# Side-chain changes in a minibinder against Psittacicella thioredoxin

Target, thioredoxin from Psittacicella (possibly one domain of the protein): MSNFVHELKDAEFNEKVTNKDANLGLVLVDFWAHWCGPCLQLAPFVEEVAEKLQGKVTVYKYEVFPEENQEARVLHGVRNIPTILLFKDGVLVDRRVGCLESNNVEELLTFVEKHL

Starting binder, a helical design of 94 residues: DEEKKLEYLDDRIREYEERVRKYEELIKKVDEDDEEYEYYDDIVDLLEMPIDNLKSLRRSDESFERVKEIVRKMKKDLESLVESYARKIRRRRR

In silico complex, binder last:
């Protein structure tokens, strides 16, 4: 169980990610499935980013196949996994689909840091 | 062996591609403003994720036994969700 990447369900999505009145800052959501090899390859890099950027970004993982986790996936157009969405103060500001090209955490750090 | 693994994966890919085509035909019979349209469209999106995963596995060096286990877990998740959508559609037609 990660201390830096938190599970996210649809019931909490507005409160934790998209509520524009809640001063949420920069939020990263990792859309994934447990059988998805590329998702599992990406996971340790997401964890490392969450740890390195503690206090600057809040990081969630969102499992896409549970019946109760469909609304946010559909609403934000997540059609592939892994997909990372970045929200800033409730507004979607960036997205990234697939594994890292470099297999290096720096690619993901750069993607996130440009929105800090 | 490698040949049997690839044949297994190709069969699974064709299976899911045929299911996508089936739902795409169903969508043609439904008004775009109908909630049922959205359910069928979403099922197509959900089926495409397994197809991408299967193609990735086809390029991987995973053993045939490992591939079968991954596909089993993938099928379980997908079928549970697709059945949930099918129940919602049937309930509306009552």
């Amino acid at each position: 169980m990660s201390n830096f990447v938190h599970e996210l369900k649809d019931a909490e999505f507005n409160e934790k990610v998209t509520n524009k009145d809640a001063n949420l800052g920069l939020v990263l959501v990792d859309f994934w499935a447990h059988w998805c090899g590329p998702c599992l390859q990406l996971a340790p890099f997401v964890e490392e980013v969450a740890e390195k950027l503690q206090g600057k970004v809040t990081v969630y993982k969102y499992e896409v196949f549970p019946e109760e986790n469909q609304e946010a996936r559909v609403l934000h157009g997540v059609r592939n996994i892994p997909t990372i969405l970045l929200f800033k103060d409730g507004v979607l500001v960036d997205r990234r689909v697939g594994c890292l090209e470099s297999n290096n955490v720096e690619e993901l750090l750069t993607f996130v840091e440009k929105h800090l | 062996d490698e040949e049997k693994k690839l044949e297994y994966l190709d069969d699974r890919i064709r299976e899911y591609e045929e299911r996508v085509r089936k739902y795409e035909e169903l969508i043609k019979k439904v008004d775009e403003d109908d909630e049922e349209y959205e359910y069928y469209d979403d099922i197509v999106d959900l089926l495409e994720m397994p197809i991408d995963n299967l193609k990735s596995l086809r390029r991987s060096d995973e053993s045939f036994e490992r591939v079968k286990e991954i596909v089993r877990k993938m099928k379980k998740d997908l079928e549970s969700l697709v059945e949930s959508y099918a129940r919602k559609i049937r309930r509306r037609r009552r």

The site lay mostly on target loops, around the aromatic side chains of Trp35 and Phe65. The binder's second helix ran across both and reached target Arg73 and the stretch from Arg79 to Ile81. Its third helix met the same two rings, along with target His34, Glu67 and Gln70. All structures and binding outcomes here were computed, and none was measured.

Mutant 1. Glu2Leu with Asn53Asp was predicted to make a much looser binder than the starting design. Binder position 2 made no lasting target contact. Asp53 kept the asparagine's contact with target Trp35 and added Cys36, but binder Lys73 and Asp77 let go of target His34. That loss may have contributed, though it could not be traced to either change.

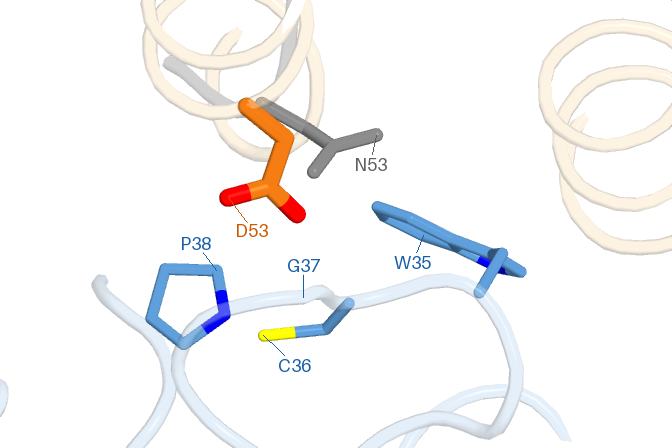
Asn53Asp beside target Trp35 and Cys36, with the old side chain gray, the new one orange and target residues blue. Here and below, any dashes link polar atoms that lie close in one sampled model; only those that persist from model to model count as bonds in the text.

Mutant 2. Asp77Asn with Tyr85Ile left a large predicted advantage with the starting design. Asn77 removed a negative charge near target Glu63 and still hydrogen-bonded to Trp35, but lost His34. Ile85 gave up the tyrosine's light contact with target Gln70 and Arg73. Any relief of charge repulsion was apparently outweighed.

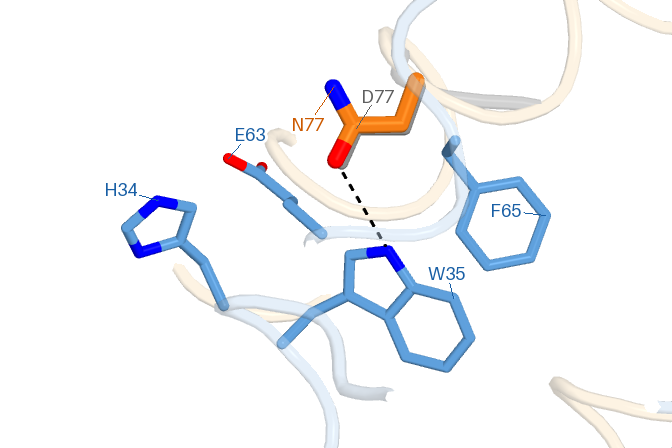
Asp77Asn among target His34, Trp35, Glu63 and Phe65.

Mutant 3. For the binder carrying Asn53Asp and Ser56Phe, modelled association was favored over the starting design. Ser56 had only grazed target Pro38, whereas the phenyl ring lay against Gly37, Pro38 and Gln41, plausibly burying more surface. Asp53 added contact with target Cys36 and a hydrogen bond to the Gly37 backbone. Both changes were carried forward.

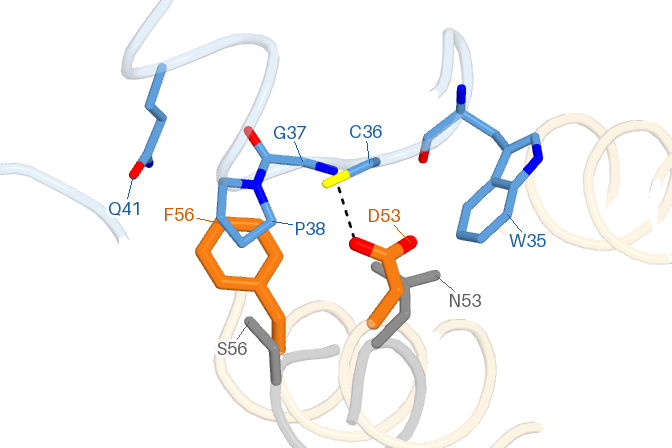
Asn53Asp and Ser56Phe beside target Trp35, Gly37, Pro38 and Gln41.

Mutant 4. Following Asp52His and Lys73Tyr, the computed complex was much less stable than that of the best design so far. Binder Asp52 had brushed target Asn80, and Lys73 had rested on target His34. The mutant could not be placed reliably, so no new contacts were available to explain the drop.

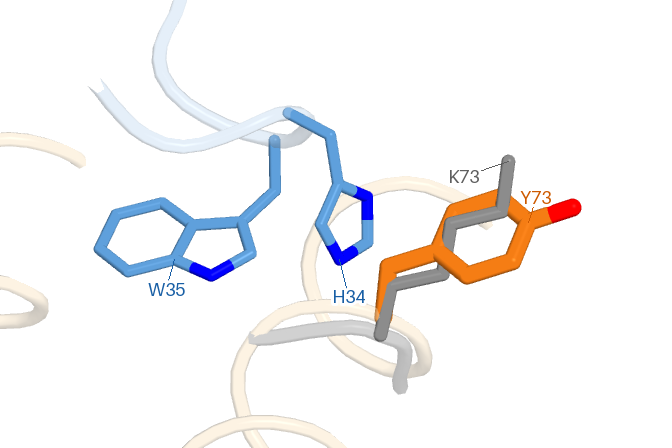
Lys73Tyr, laid onto the earlier design's pose, near target His34 and Trp35.

Mutant 5. With Pro50Tyr and Ile70Ser, the binder was expected to bind far less avidly. Pro50 had sat against target Trp35, which Ile70 touched lightly. A tyrosine may have been too bulky for the proline's place, but the new binding geometry was too uncertain to tell.

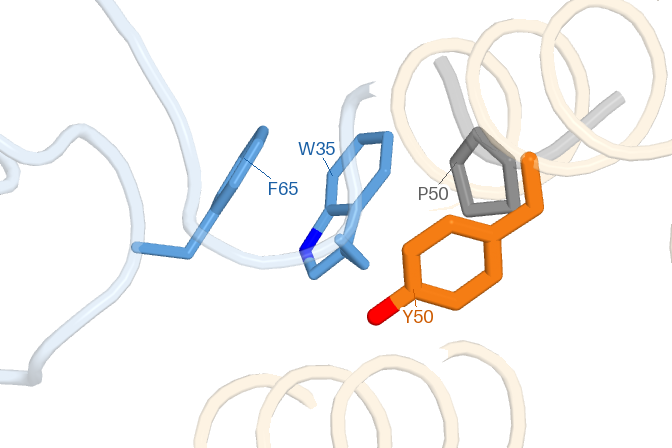
Pro50Tyr near target Trp35 and Phe65.

Mutant 6. The variant with Pro50Phe and Leu81Glu lost much of its predicted affinity. It had no trustworthy placement on the target. One change again replaced the compact proline beside target Trp35, and the other put a charge where leucine had covered target Phe65 and Gln70. Either could have been costly.

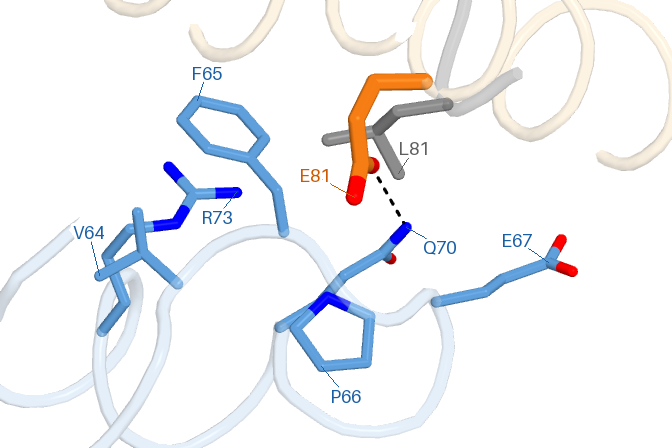
Leu81Glu near target Phe65, Glu67 and Gln70.

Mutant 7. Met49Leu with Pro50Asn made for a much looser binder in the prediction. Its position on the target was unresolved. The flexible methionine had spanned target Phe65, Arg79, Asn80 and Ile81, a reach that branched leucine might lack, although losing the proline against target Trp35 was an equally plausible cause.

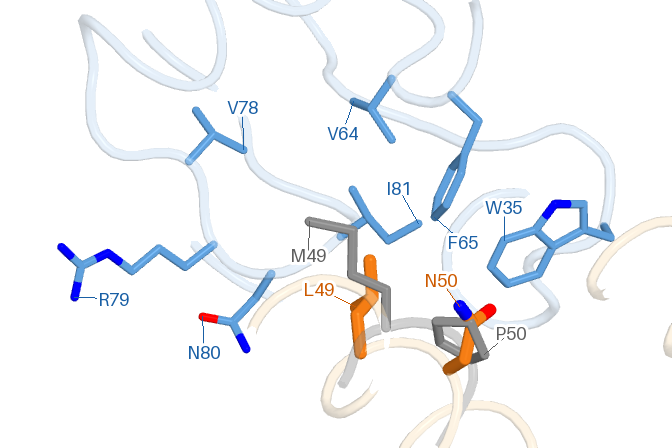
Met49Leu and Pro50Asn, laid onto the earlier design's pose, near target Trp35, Phe65 and Arg79 to Ile81.

Mutant 8. Asp53Tyr with Leu81Ala fell far behind the best design so far in computed binding. Tyr53 hydrogen-bonded to the target backbone at Trp35 and Gly37, but Ala81 scarcely reached target Phe65 and Gln70. Binder Asp42 also lost its salt bridge to target Arg73, and binder Met49 left target Asn80 and Ile81. These losses probably outweighed anything the tyrosine offered.

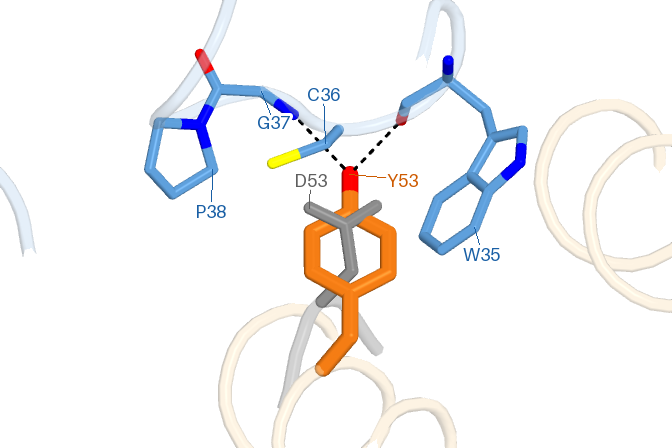
Asp53Tyr beside target Trp35, Cys36, Gly37 and Pro38.

Mutant 9. For the binder carrying Tyr39Leu and Asp53Asn, predicted association was on par with the best design so far. Position 39 stayed out of steady contact, and Asn53 hydrogen-bonded to the target backbone at Trp35 and Gly37. A charge at 53 therefore seemed unnecessary, hinting that Phe56 mattered more in mutant 3. Neither change was kept.

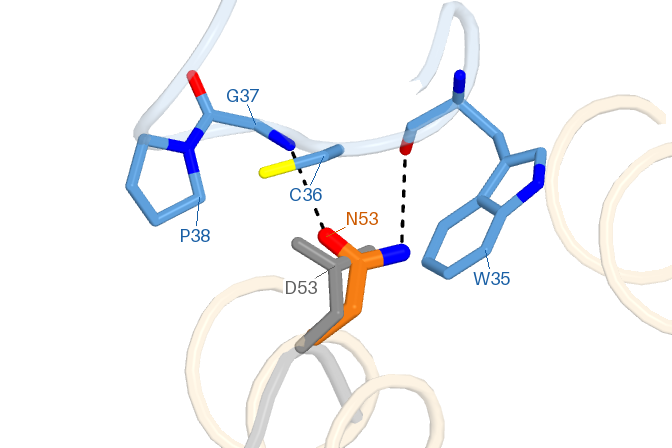
Asp53Asn beside target Trp35, Cys36 and Gly37.

Mutant 10. Following Leu46Lys and Asp52Ser, the modelled complex was far less stable. Lys46 lay against target Phe65 and Arg73 as the leucine had, but brought a positive charge close to the arginine, a likely source of repulsion. Ser52 lost a faint contact with target Asn80, and binder Leu81 came away from target Phe65 and Gln70.

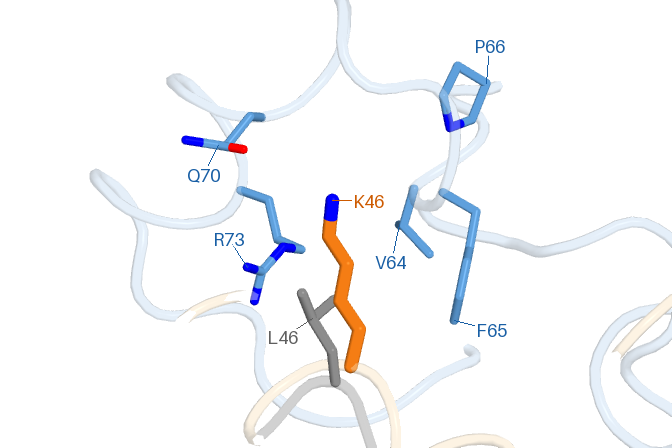
Leu46Lys near target Phe65, Gln70 and Arg73.

Mutant 11. With Leu57Arg and Leu78Met, the binder was predicted to bind more avidly. Leu57 had made no regular contact, while the longer arginine reached the backbone of target Trp35 with a hydrogen bond. Met78 settled against target Phe65, which leucine had only skimmed, and binder Lys73 gained contact with target Trp35. Either change may have helped, and both joined the best design so far.

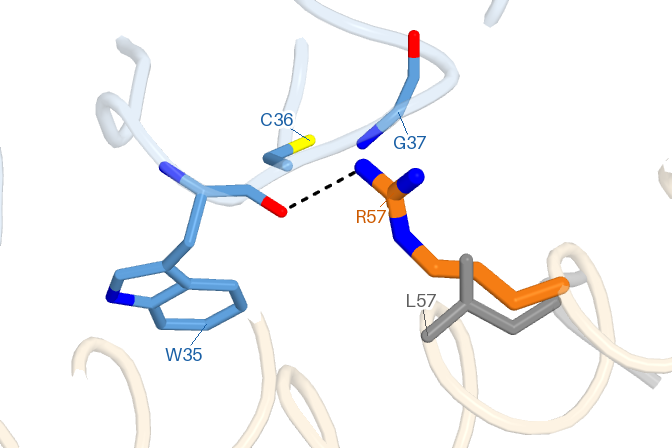
Leu57Arg beside target Trp35, Cys36 and Gly37.

Mutant 12. The variant with Asp42Asn and Ser84Phe kept about the same predicted affinity. Asn42 gave up the salt bridge to target Arg73, and Phe84 touched target Glu67 without the serine's hydrogen bond. New contacts from binder Leu81 to target Glu67 and from binder Tyr85 to target Gln70 may have compensated. The pair was not retained.

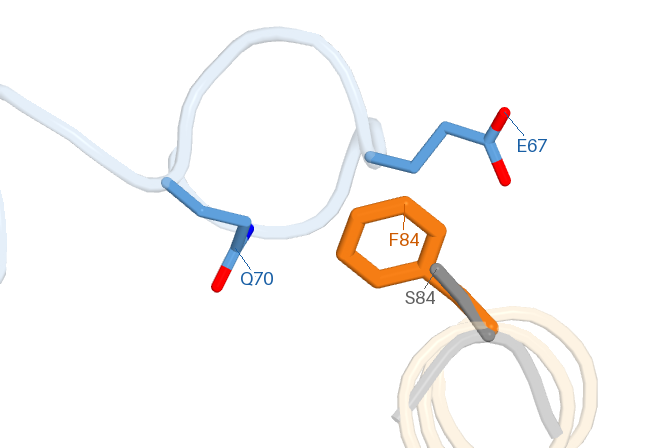
Ser84Phe near target Glu67 and Gln70.

Mutant 13. Leu26Glu with Asp42Asn was predicted to make the binder neither tighter nor looser. Position 26, on the first helix, lay outside the interface. Asn42 hydrogen-bonded to target Arg73 in place of the salt bridge, again suggesting that this charge pair was dispensable. The best design so far stayed unchanged.

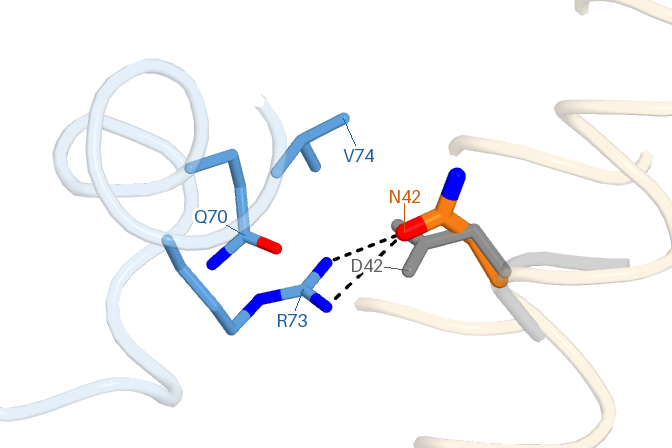
Asp42Asn near target Gln70, Arg73 and Val74.

Mutant 14. Asp41Gln with Phe56Gln left the best design so far well ahead in modelled binding. Binder Asp41 had made only glancing contact with target Arg79. Phe56 had covered target Gly37, Pro38 and Gln41, whereas its polar replacement barely reached Pro38, so removal of the ring was the likelier cause.

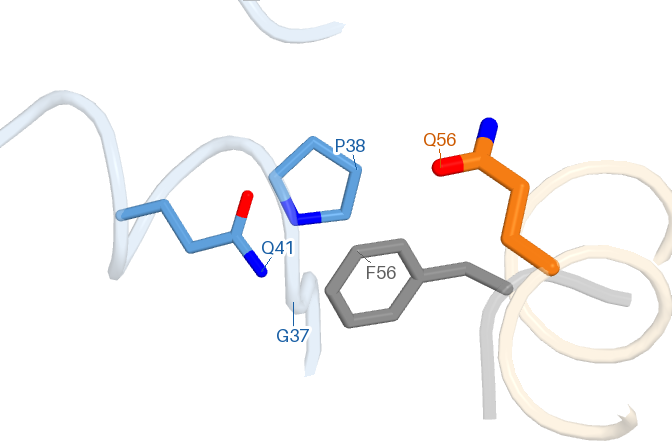
Phe56Gln beside target Gly37, Pro38 and Gln41.

Mutant 15. For the binder carrying Met78Leu and Ser84Phe, computed association was strongly disfavored. Leu78 hardly met target Phe65, position 84 traded target Glu67 for Gln70 and Glu71, and binder Phe56 lost its patch around target Pro38. New salt bridges to target Arg79 did not make up the difference. Since Phe84 had been tolerated in mutant 12, this suggested a role for Met78 without isolating it.

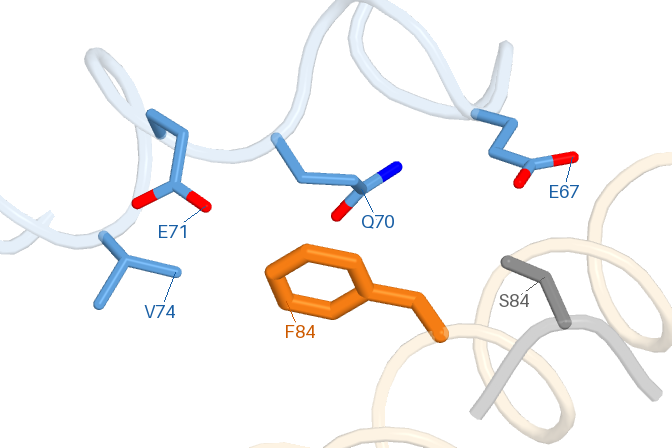
Ser84Phe near target Glu67, Gln70, Glu71 and Val74.

Mutant 16. Following Leu46Val and Pro50Ser, the predicted stability of the complex fell sharply. The shorter Val46 kept target Phe65 but lost Arg73, and Ser50 only brushed target Trp35. Binder Met49 also slipped off target Phe65. Together, the changes seemed to leave both aromatic rings less well covered.

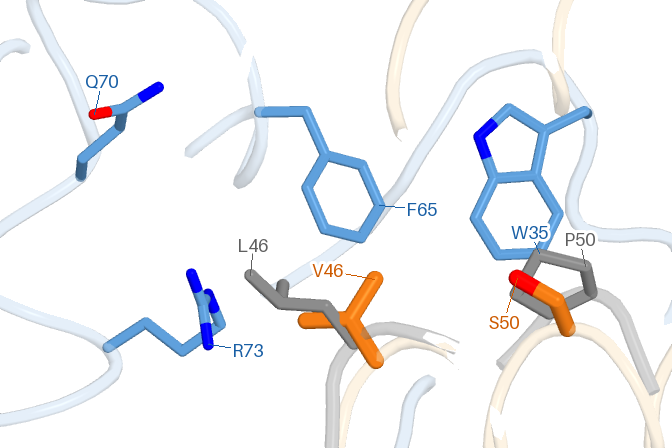
Leu46Val and Pro50Ser near target Trp35, Phe65 and Arg73.

Mutant 17. With Met49Trp and Lys73Asn, the binder was expected to bind less avidly. Trp49 kept the methionine's partners and added target Val64, Arg73 and a hydrogen bond to the Arg79 backbone. However, binder Leu46 lost target Phe65, and binder Asn73 left target His34 and barely reached Trp35. Those losses may have cost more than the larger ring gained.

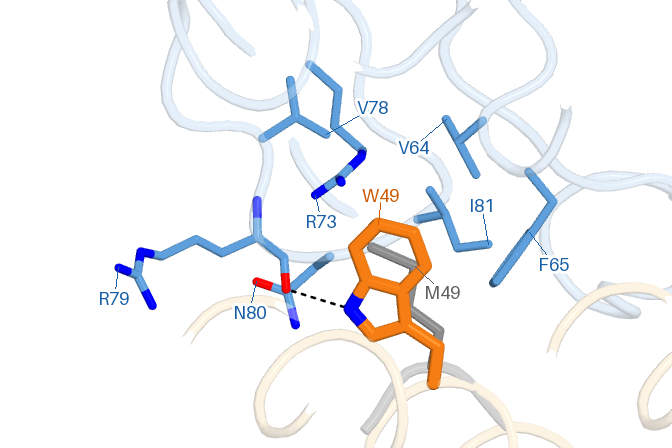
Met49Trp among target Val64, Phe65, Arg73 and Arg79 to Ile81.

Mutant 18. The variant with Asp77Val and Leu81Trp suffered a large loss of predicted affinity. Trp81 added contact with target Glu67 and a hydrogen bond to the Phe65 backbone. Valine, though, could not make the aspartate's hydrogen bonds to target His34 and Trp35, and binder Lys73 left both residues too. As in mutant 2, the lost hold on His34 was a plausible cause.

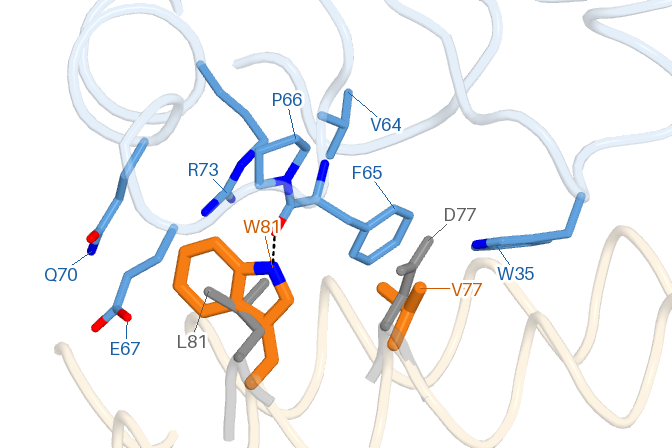
Asp77Val and Leu81Trp near target Trp35, Phe65, Glu67 and Gln70.

The best design overall was mutant 11, which carried Asn53Asp, Ser56Phe, Leu57Arg and Leu78Met. It was predicted to bind far better than the starting design, with a confidently modelled interface.

Final sequence: DEEKKLEYLDDRIREYEERVRKYEELIKKVDEDDEEYEYYDDIVDLLEMPIDDLKFRRRSDESFERVKEIVRKMKKDMESLVESYARKIRRRRR

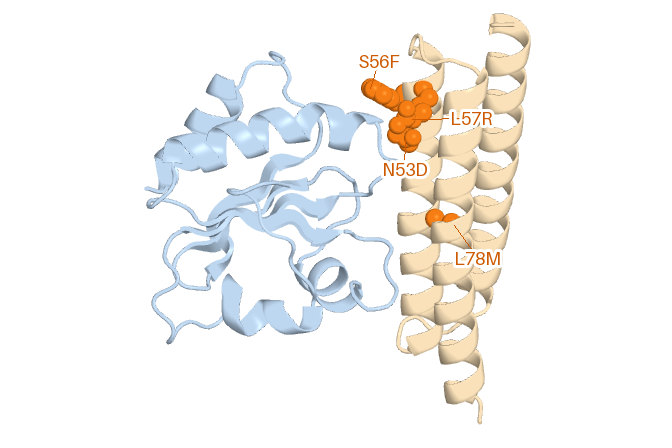
The whole final complex, with the target pale blue, the binder pale orange and the side chains that differ from the start as orange spheres.

The predictions favored a binder that fitted nonpolar side chains closely around the target's two aromatic rings: Leu46, Met49, Met78 and Leu81 on Phe65, and compact Pro50 with Met74 on Trp35. They also favored an aromatic ring at binder position 56, over target Gly37 and Pro38. The preferred polar contacts ran from binder Asp77 to target His34 and Trp35, with the long Lys73 alongside, and from binder Arg57 and either Asp or Asn at 53 to the backbone of the target's Trp35 to Gly37 segment. Binder position 42 accepted Asp or Asn.

Because changes came in pairs, these individual preferences remained inferences. The predictions argued against replacing binder Pro50 or Asp77, placing a positive charge at 46 beside target Arg73, shortening the leucines at 46 and 81, or making 56 polar. Larger rings at 49, 53 or 81 added contacts, but did not improve predicted binding in mutants that gave up existing ones.